# Changes to a nanobody directed at the ribonuclease P protein component

The target is the ribonuclease P protein component of an Actinomycetes bacterium.

Target sequence: MPRTLRLTSSRDFARILRSGSRGSSALITCVALPADPARAARVGFAVGTSVGNAVKRNRARRLLREAVRATCIKPGTDVVLVGKPAIAGSSLADVRSALDAALERAGVSC

Starting nanobody, numbered sequentially rather than by an antibody scheme: QVQLVESGGGLVQAEGSLRLSCLVSGDISSDAIMGWYRQAPGKQREFVARILNDDNIKYADSVRGRFTISKDNSKKTLYLQMGSLQPEDTAVYYCRLLDAKTYWGQGTQVTVSS

Folding the sequences together gives this model.
């Protein structure tokens, strides 16, 4: 699997969320923008209070990180993955399927 | 519960053609993503083609121009028309459906003789 980098800047999150191509699935919305094609993909996680309390949000972030490690995201892409409310109660297998669908609909799967 | 059954594989001479079918049973959403993957002996399973809709189709570079993916929603069937077949196309071909979950068929063998 190609390596991915973490995207942590609030400015980058805002830019991507405002202008990125969107792909939605049952548990995840993927918002993606092109970036330097020579660079590995950068991935950020947006897990808000709609997901639940701190425990649920932390589980959601963990599930998203694990799912990203098992998938291929097109190099040269900046991606924000938005967790939907049901994600914290979902299995890793379902989160992986939801991630794959969201990436494919946003046009940034390998 | 969703099940995928591939058919249409077989033995064919180089430069020949085959059409694979994948029949879907069970309830799926209209925006389910369908595709074909293949696995040759001793190799990892690899992407062949996928279709979201008629305007959103992707092919692996190795099959572009030779293979055509399509689906018939009324028959709940995914197709792969394979032309100009070469020995390197020999593999077990798998149907994949990506909806709320990921589903795989059992595979159909394609063998291309030289």

All structures and outcomes here are computed predictions, untested by experiment.

## Round 1: Glu100, Tyr101 and Val102

The binder's CDR3 loop receives glutamate in place of Ala100, tyrosine in place of Lys101 and valine in place of Thr102. The alanine grazes target Asp94 and Ser97, the lysine forms a salt bridge with Asp94, and the threonine hydrogen-bonds to Ser97.

Predicted binding is essentially unchanged, so the starting design remains the parent, the running best that only an improvement replaces. In a shifted pose, Glu100 bonds to the backbone of target Ala26, Tyr101 lies against target Ala26, Leu27, Asp94, Ser97 and Ala98, and Val102 meets target Asp100 and Ala101. Contacts lost by binder Asp31 and Ile33 may offset these gains.

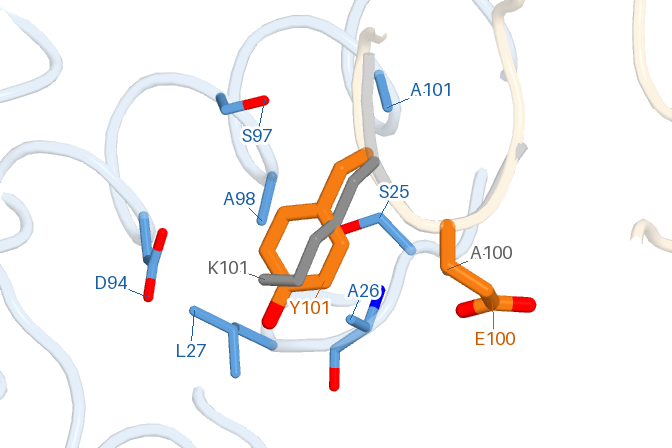
Tyr101 and Glu100 (orange) in place of Lys101 and Ala100 (gray, overlaid on the new pose), with target residues including Ala26 and Asp94 (blue). Each close-up shows one of several predicted models, with close polar atoms joined by dashes; the text goes by what most predictions agree on, which may be fewer bonds.

## Round 2: Asn31, Val58 and Arg98

Asparagine stands in place of Asp31, the CDR1 partner of target Arg105; valine in place of Lys58, which bonds from CDR2 to target Cys110; and arginine in place of Leu98, which rests on target Ser97, Asp100 and Ala101.

Predicted binding is far weaker, and no reliable pose emerges. Losing a salt bridge while putting charge at a packing position may be responsible.

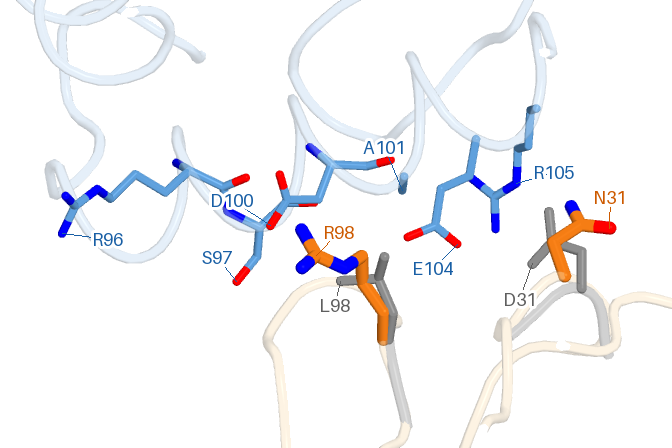
Arg98 and Asn31, overlaid on the parent's pose, near target Ala101 and Arg105.

## Round 3: Ser50, Tyr58 and Phe98

Serine in place of Arg50 removes a CDR2 charge paired with target Glu104. Tyrosine in place of Lys58 and phenylalanine in place of Leu98 put rings where the parent meets target Cys110 and the helix around Ala101.

The combination is expected to hurt greatly. The pose is uncertain, so lost charge and added bulk are only candidate causes.

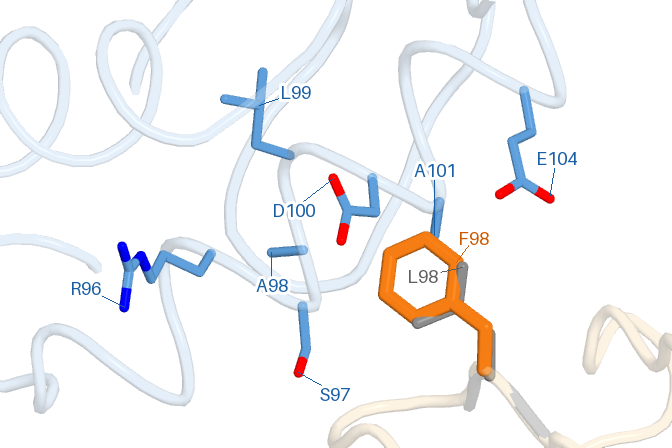
Phe98, overlaid on the parent's pose, beside target Ser97, Asp100 and Ala101.

## Round 4: Asn33, Ile100 and Ile102

Asparagine comes in place of Ile33, which leans from CDR1 on target Ala101, Glu104 and Arg105. Isoleucine comes in place of both Ala100 and Thr102, neighbours of target Ser97.

Modelled binding weakens sharply, without a dependable pose. A polar amide may substitute poorly for the hydrocarbon surface of Ile33.

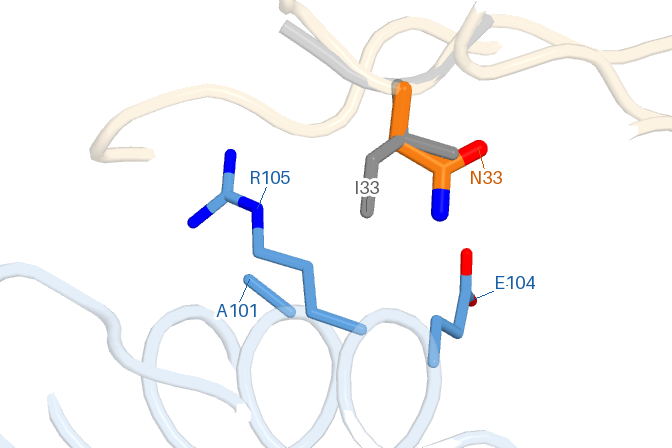
Asn33, overlaid on the parent's pose, with target Ala101, Glu104 and Arg105.

## Round 5: Pro31, Gly32 and Leu96

CDR1 takes proline in place of Asp31 and glycine in place of Ala32, which respectively pair with and brush target Arg105. CDR3 takes leucine in place of Arg96, a partner of target Glu104.

Much weaker binding is predicted, and placement is unresolved. The new residues cannot form the old salt bridges, and proline and glycine may also reshape the loop.

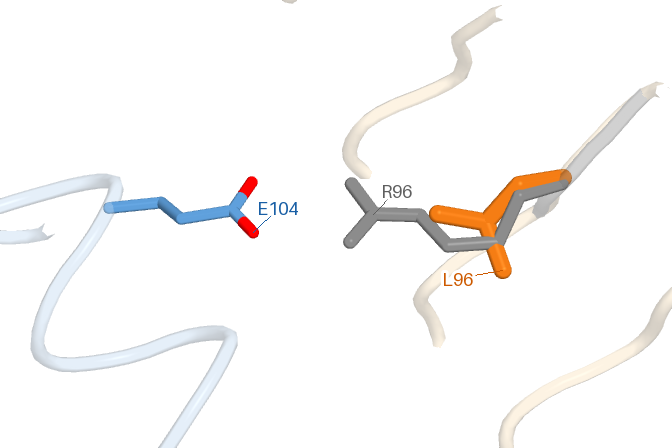
Leu96, overlaid on the parent's pose, near target Glu104.

## Round 6: Met52, Ile98 and Gly101

This round puts methionine in place of Leu52, which touches target Arg105; isoleucine in place of Leu98, against the target helix; and glycine in place of Lys101, which pairs with target Asp94.

These changes are expected to hurt badly. No trustworthy contacts explain why, although glycine offers Asp94 no side chain and may loosen CDR3.

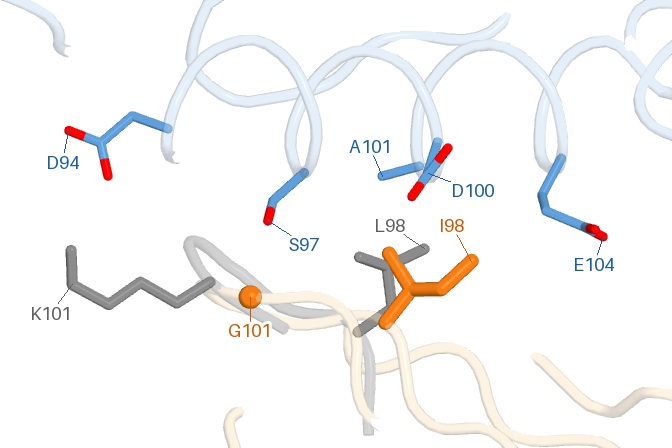
Ile98 and Gly101 with target Asp94, Ser97 and Ala101.

## Round 7: Glu31, Ile98 and Ser100

Glutamate in place of Asp31 lengthens the acid facing target Arg105. It accompanies isoleucine in place of Leu98, beside target Ala101, and serine in place of the scarcely engaged Ala100.

Predicted binding is weaker, with the pose in doubt. Since charge is preserved, side-chain shape may matter here.

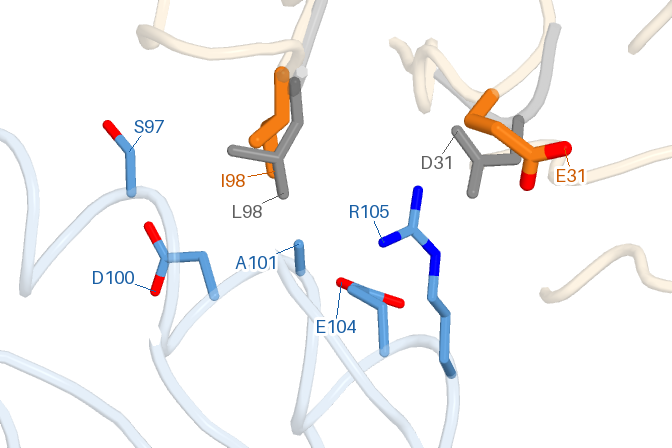
Ile98 and Glu31 with target Ala101, Glu104 and Arg105.

## Round 8: Arg52, Val98 and Glu100

The binder takes arginine in place of Leu52, which contacts target Arg105; valine in place of Leu98, on the target helix; and glutamate in place of Ala100, which skims target Asp94 and Ser97.

Predicted binding is stronger, and this design becomes the parent. The pose shifts: Arg52 forms a salt bridge with target Glu104, Val98 fits against target Ala101 and Glu104, and Glu100 bonds backbone to backbone with target Ala26. Binder Arg96 gains a salt bridge to target Asp100, as does binder Asp99 to target Arg105. Better charge pairing plausibly outweighs losses such as the bond to target Cys110, though no single change can be credited.

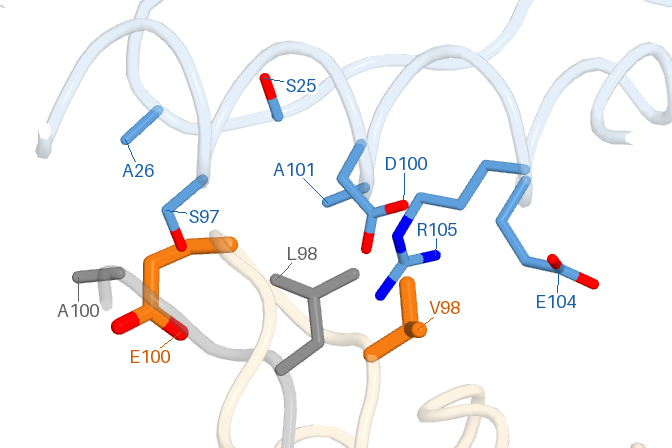
Val98 and Glu100 with target Ala26, Ala101 and Glu104.

## Round 9: Ser31, Ala33 and Leu96

Serine in place of Asp31 and alanine in place of Ile33 shorten side chains touching target Arg105. Leucine in place of Arg96 neutralizes the partner of target Asp100 and Glu104.

Expected binding falls steeply. No pose is convincing, perhaps because both charge pairing and packing along the helix are stripped away.

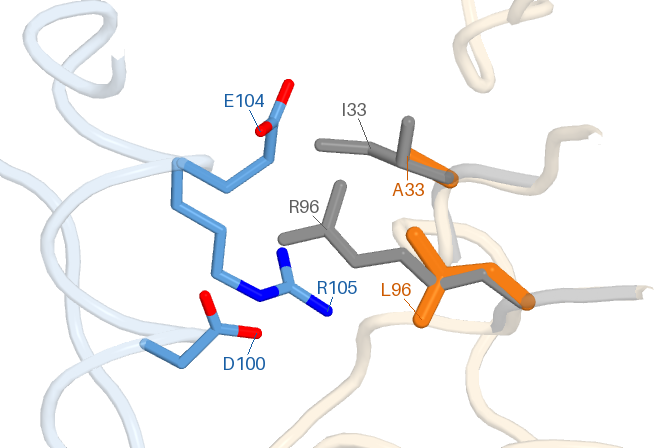
Leu96 and Ala33, overlaid on the parent's pose, with target Asp100, Glu104 and Arg105.

## Round 10: Lys29, Ile99 and Phe102

Lysine appears in place of Ser29, at the fringe of target Arg105, and isoleucine in place of Asp99, which pairs with that arginine. Phenylalanine comes in place of Thr102, which bonds to target Ser97, Asp100 and Ala101.

The set is expected to hurt severely. Without a settled pose, the lost acid and a crowding ring remain tentative explanations.

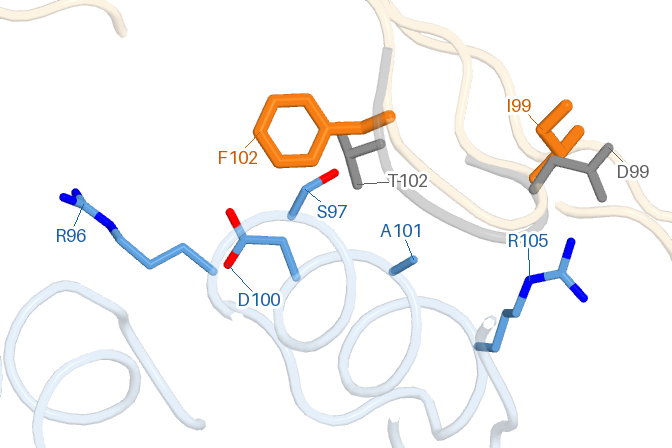
Phe102 and Ile99 with target Ser97, Asp100 and Arg105.

## Round 11: Ile96, Glu99 and Asn101

CDR3 carries isoleucine in place of Arg96, glutamate in place of Asp99 and asparagine in place of Lys101. The old residues meet, respectively, target Asp100 and Glu104, Arg105, and Ser97.

Binding is predicted to be far weaker, with no clear placement. Removing the positive charge opposite the target's acids is a plausible contributor.

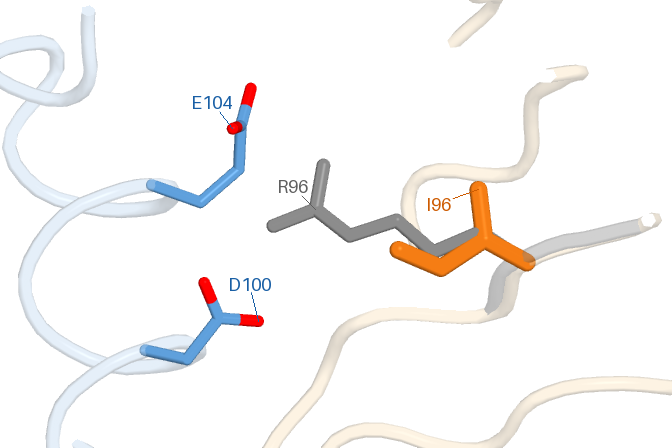
Ile96, overlaid on the parent's pose, with target Asp100 and Glu104.

## Round 12: Ser96, Ile98 and Lys99

Serine comes in place of Arg96, opposite the target's acids; isoleucine in place of Val98, against target Ala101 and Glu104; and lysine in place of Asp99, opposite target Arg105.

A large loss of binding is predicted. The geometry is unreliable, but lysine could repel the arginine that aspartate attracts.

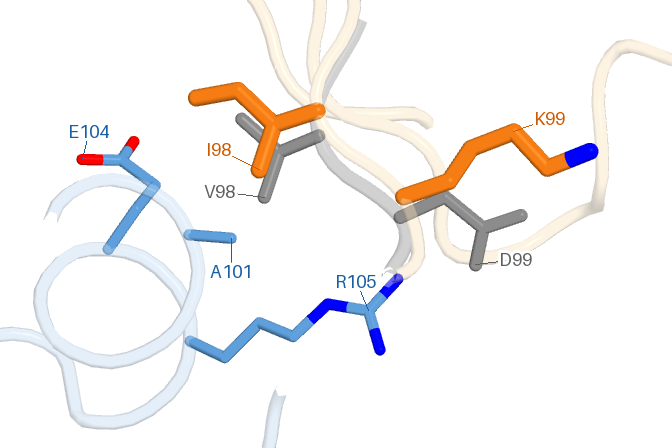
Ile98 and Lys99 with target Ala101, Glu104 and Arg105.

## Round 13: Tyr96, Ile98 and Asp102

The changes are tyrosine in place of Arg96, isoleucine in place of Val98 and aspartate in place of Thr102. Together the old residues contact target Ser97, Asp100, Ala101 and Glu104.

Predicted binding is much weaker, and the pose is undetermined. Removing a base and adding an acid probably suits this acidic stretch poorly.

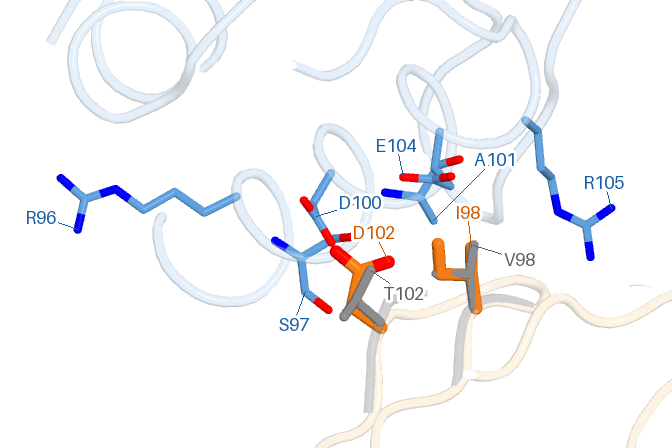
Asp102 and Ile98, overlaid on the parent's pose, with target Asp100, Ala101 and Glu104.

## Round 14: Asp32, Ser52 and Trp99

Aspartate stands in place of Ala32, which grazes target Arg105; serine in place of Arg52, paired with target Glu104; and tryptophan in place of Asp99, paired with Arg105.

This is expected to hurt. Asp32 and Ser52 make no lasting contact, Trp99 keeps only a backbone hydrogen bond to target Arg105, and binder Asp31 loses its salt bridge. Diminished charge pairing is the likely cause.

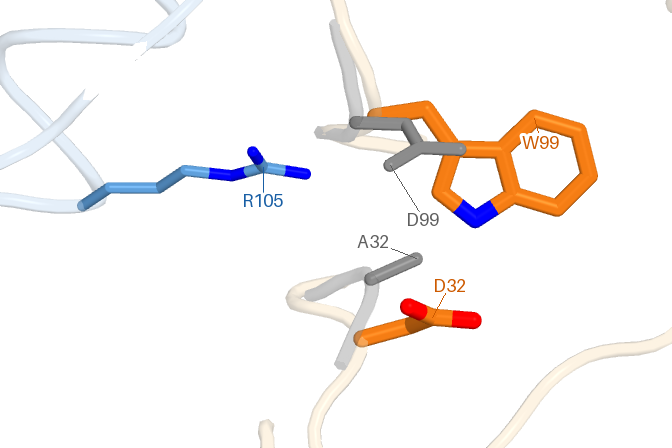
Trp99 and Asp32 with target Arg105.

## Round 15: Gln31, Asp33 and Asn102

The binder receives glutamine in place of Asp31, paired with target Arg105; aspartate in place of Ile33, against target Glu104 and Arg105; and asparagine in place of Thr102, bonded to the target helix.

Computed binding drops markedly, leaving no credible pose. An acid beside target Glu104 may compound the lost packing and salt bridge.

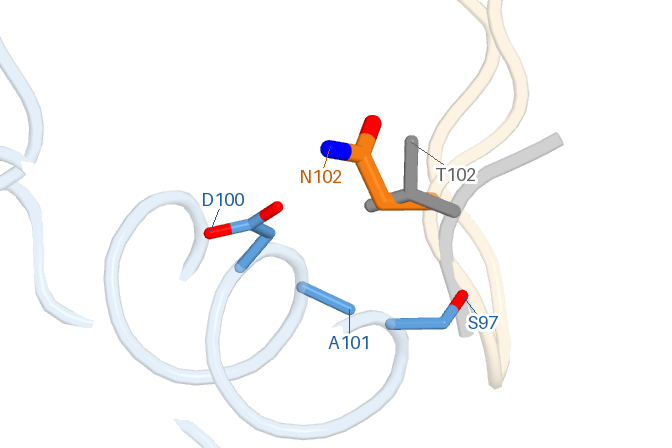
Asn102 with target Ser97, Asp100 and Ala101.

## Round 16: Gly55, Leu100 and Tyr101

Glycine comes in place of Asp55, a CDR2 residue without stable target contact; leucine in place of Glu100, on target Ala26; and tyrosine in place of Lys101, on target Ser97.

The changes are expected to help and are carried forward. Leu100 keeps the backbone bond to target Ala26, while Tyr101 spreads across target Ala26, Leu27, Asp94, Ser97 and Ala98. A broad ring spanning loop and helix may outweigh losses such as the salt bridge from binder Arg50. However, the same tyrosine accompanies no net gain in round 1, so context appears to matter.

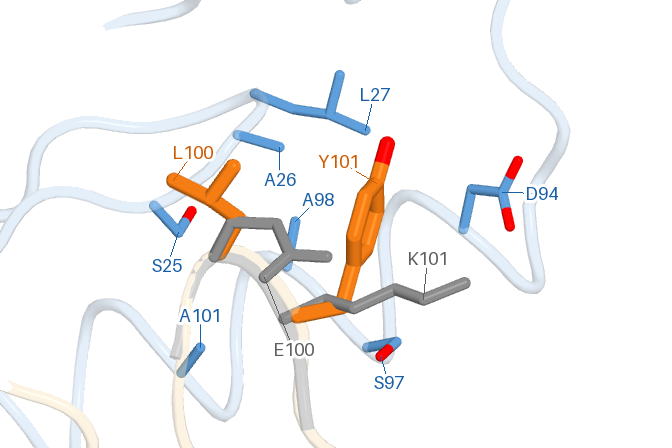
Tyr101 and Leu100 with target Ala26, Leu27, Asp94 and Ser97.

## Round 17: Asp55, Met100 and Val102

Aspartate returns in place of the unengaged Gly55. Methionine comes in place of Leu100, on target Ala26, and valine in place of Thr102, hydrogen-bonded to target Ser97, Asp100 and Ala101.

Predicted binding is stronger, and the changes are kept. Asp55 remains unengaged, while Met100 retains the backbone bond and extends its packing to target Ser25. Val102, shaped like threonine but nonpolar, keeps a backbone bond to target Ser97 and rests on Asp100 and Ala101. Binder Ile33 and Val98 also gain contacts, although Arg96 loses its bridge to target Asp100. Improved packing may explain the gain.

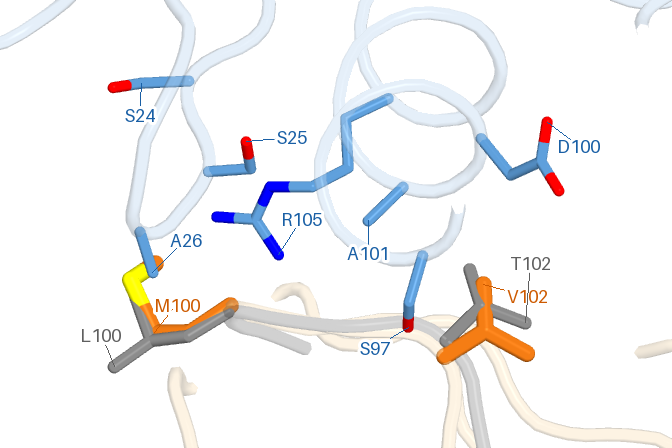
Met100 and Val102 with target Ser25, Ala26, Asp100 and Ala101.

## The accumulated changes

The best design is that of round 17, with Arg52, Val98, Met100, Tyr101 and Val102. Its interface is confidently modelled, and its predicted binding is far stronger than the starting design's.

Final sequence: QVQLVESGGGLVQAEGSLRLSCLVSGDISSDAIMGWYRQAPGKQREFVARIRNDDNIKYADSVRGRFTISKDNSKKTLYLQMGSLQPEDTAVYYCRLVDMYVYWGQGTQVTVSS

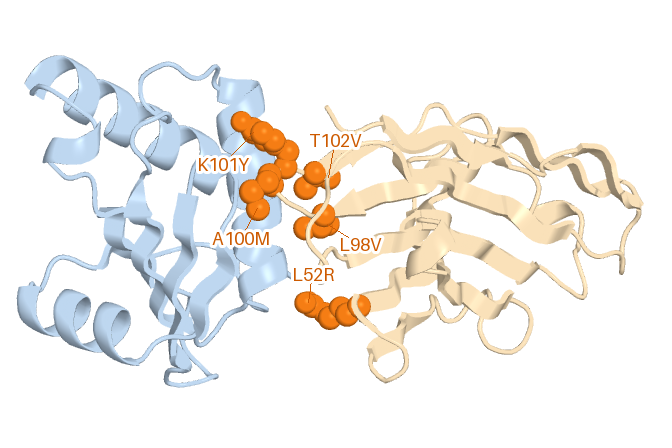
The final complex, with the target pale blue, the binder pale orange and changed side chains as orange spheres.

The predictions favor a binder that complements the charges on the target helix: aspartates at binder positions 31 and 99 for target Arg105, and arginines at 52 and 96 near target Glu104. They also favor nonpolar packing, with isoleucine at 33 and compact valines at 98 and 102 against the helix. Tyrosine at 101 spans helix and loop, while position 100 bonds through its backbone to target Ala26 and accepts several side chains, with methionine also reaching target Ser25.

The predictions disfavor designs that replace binder Asp31, Ile33, Arg96 or Asp99, that carry isoleucine, phenylalanine or arginine at 98, or that carry isoleucine, phenylalanine, aspartate or asparagine at 102. Because every change comes with others, these preferences are inferences from combinations.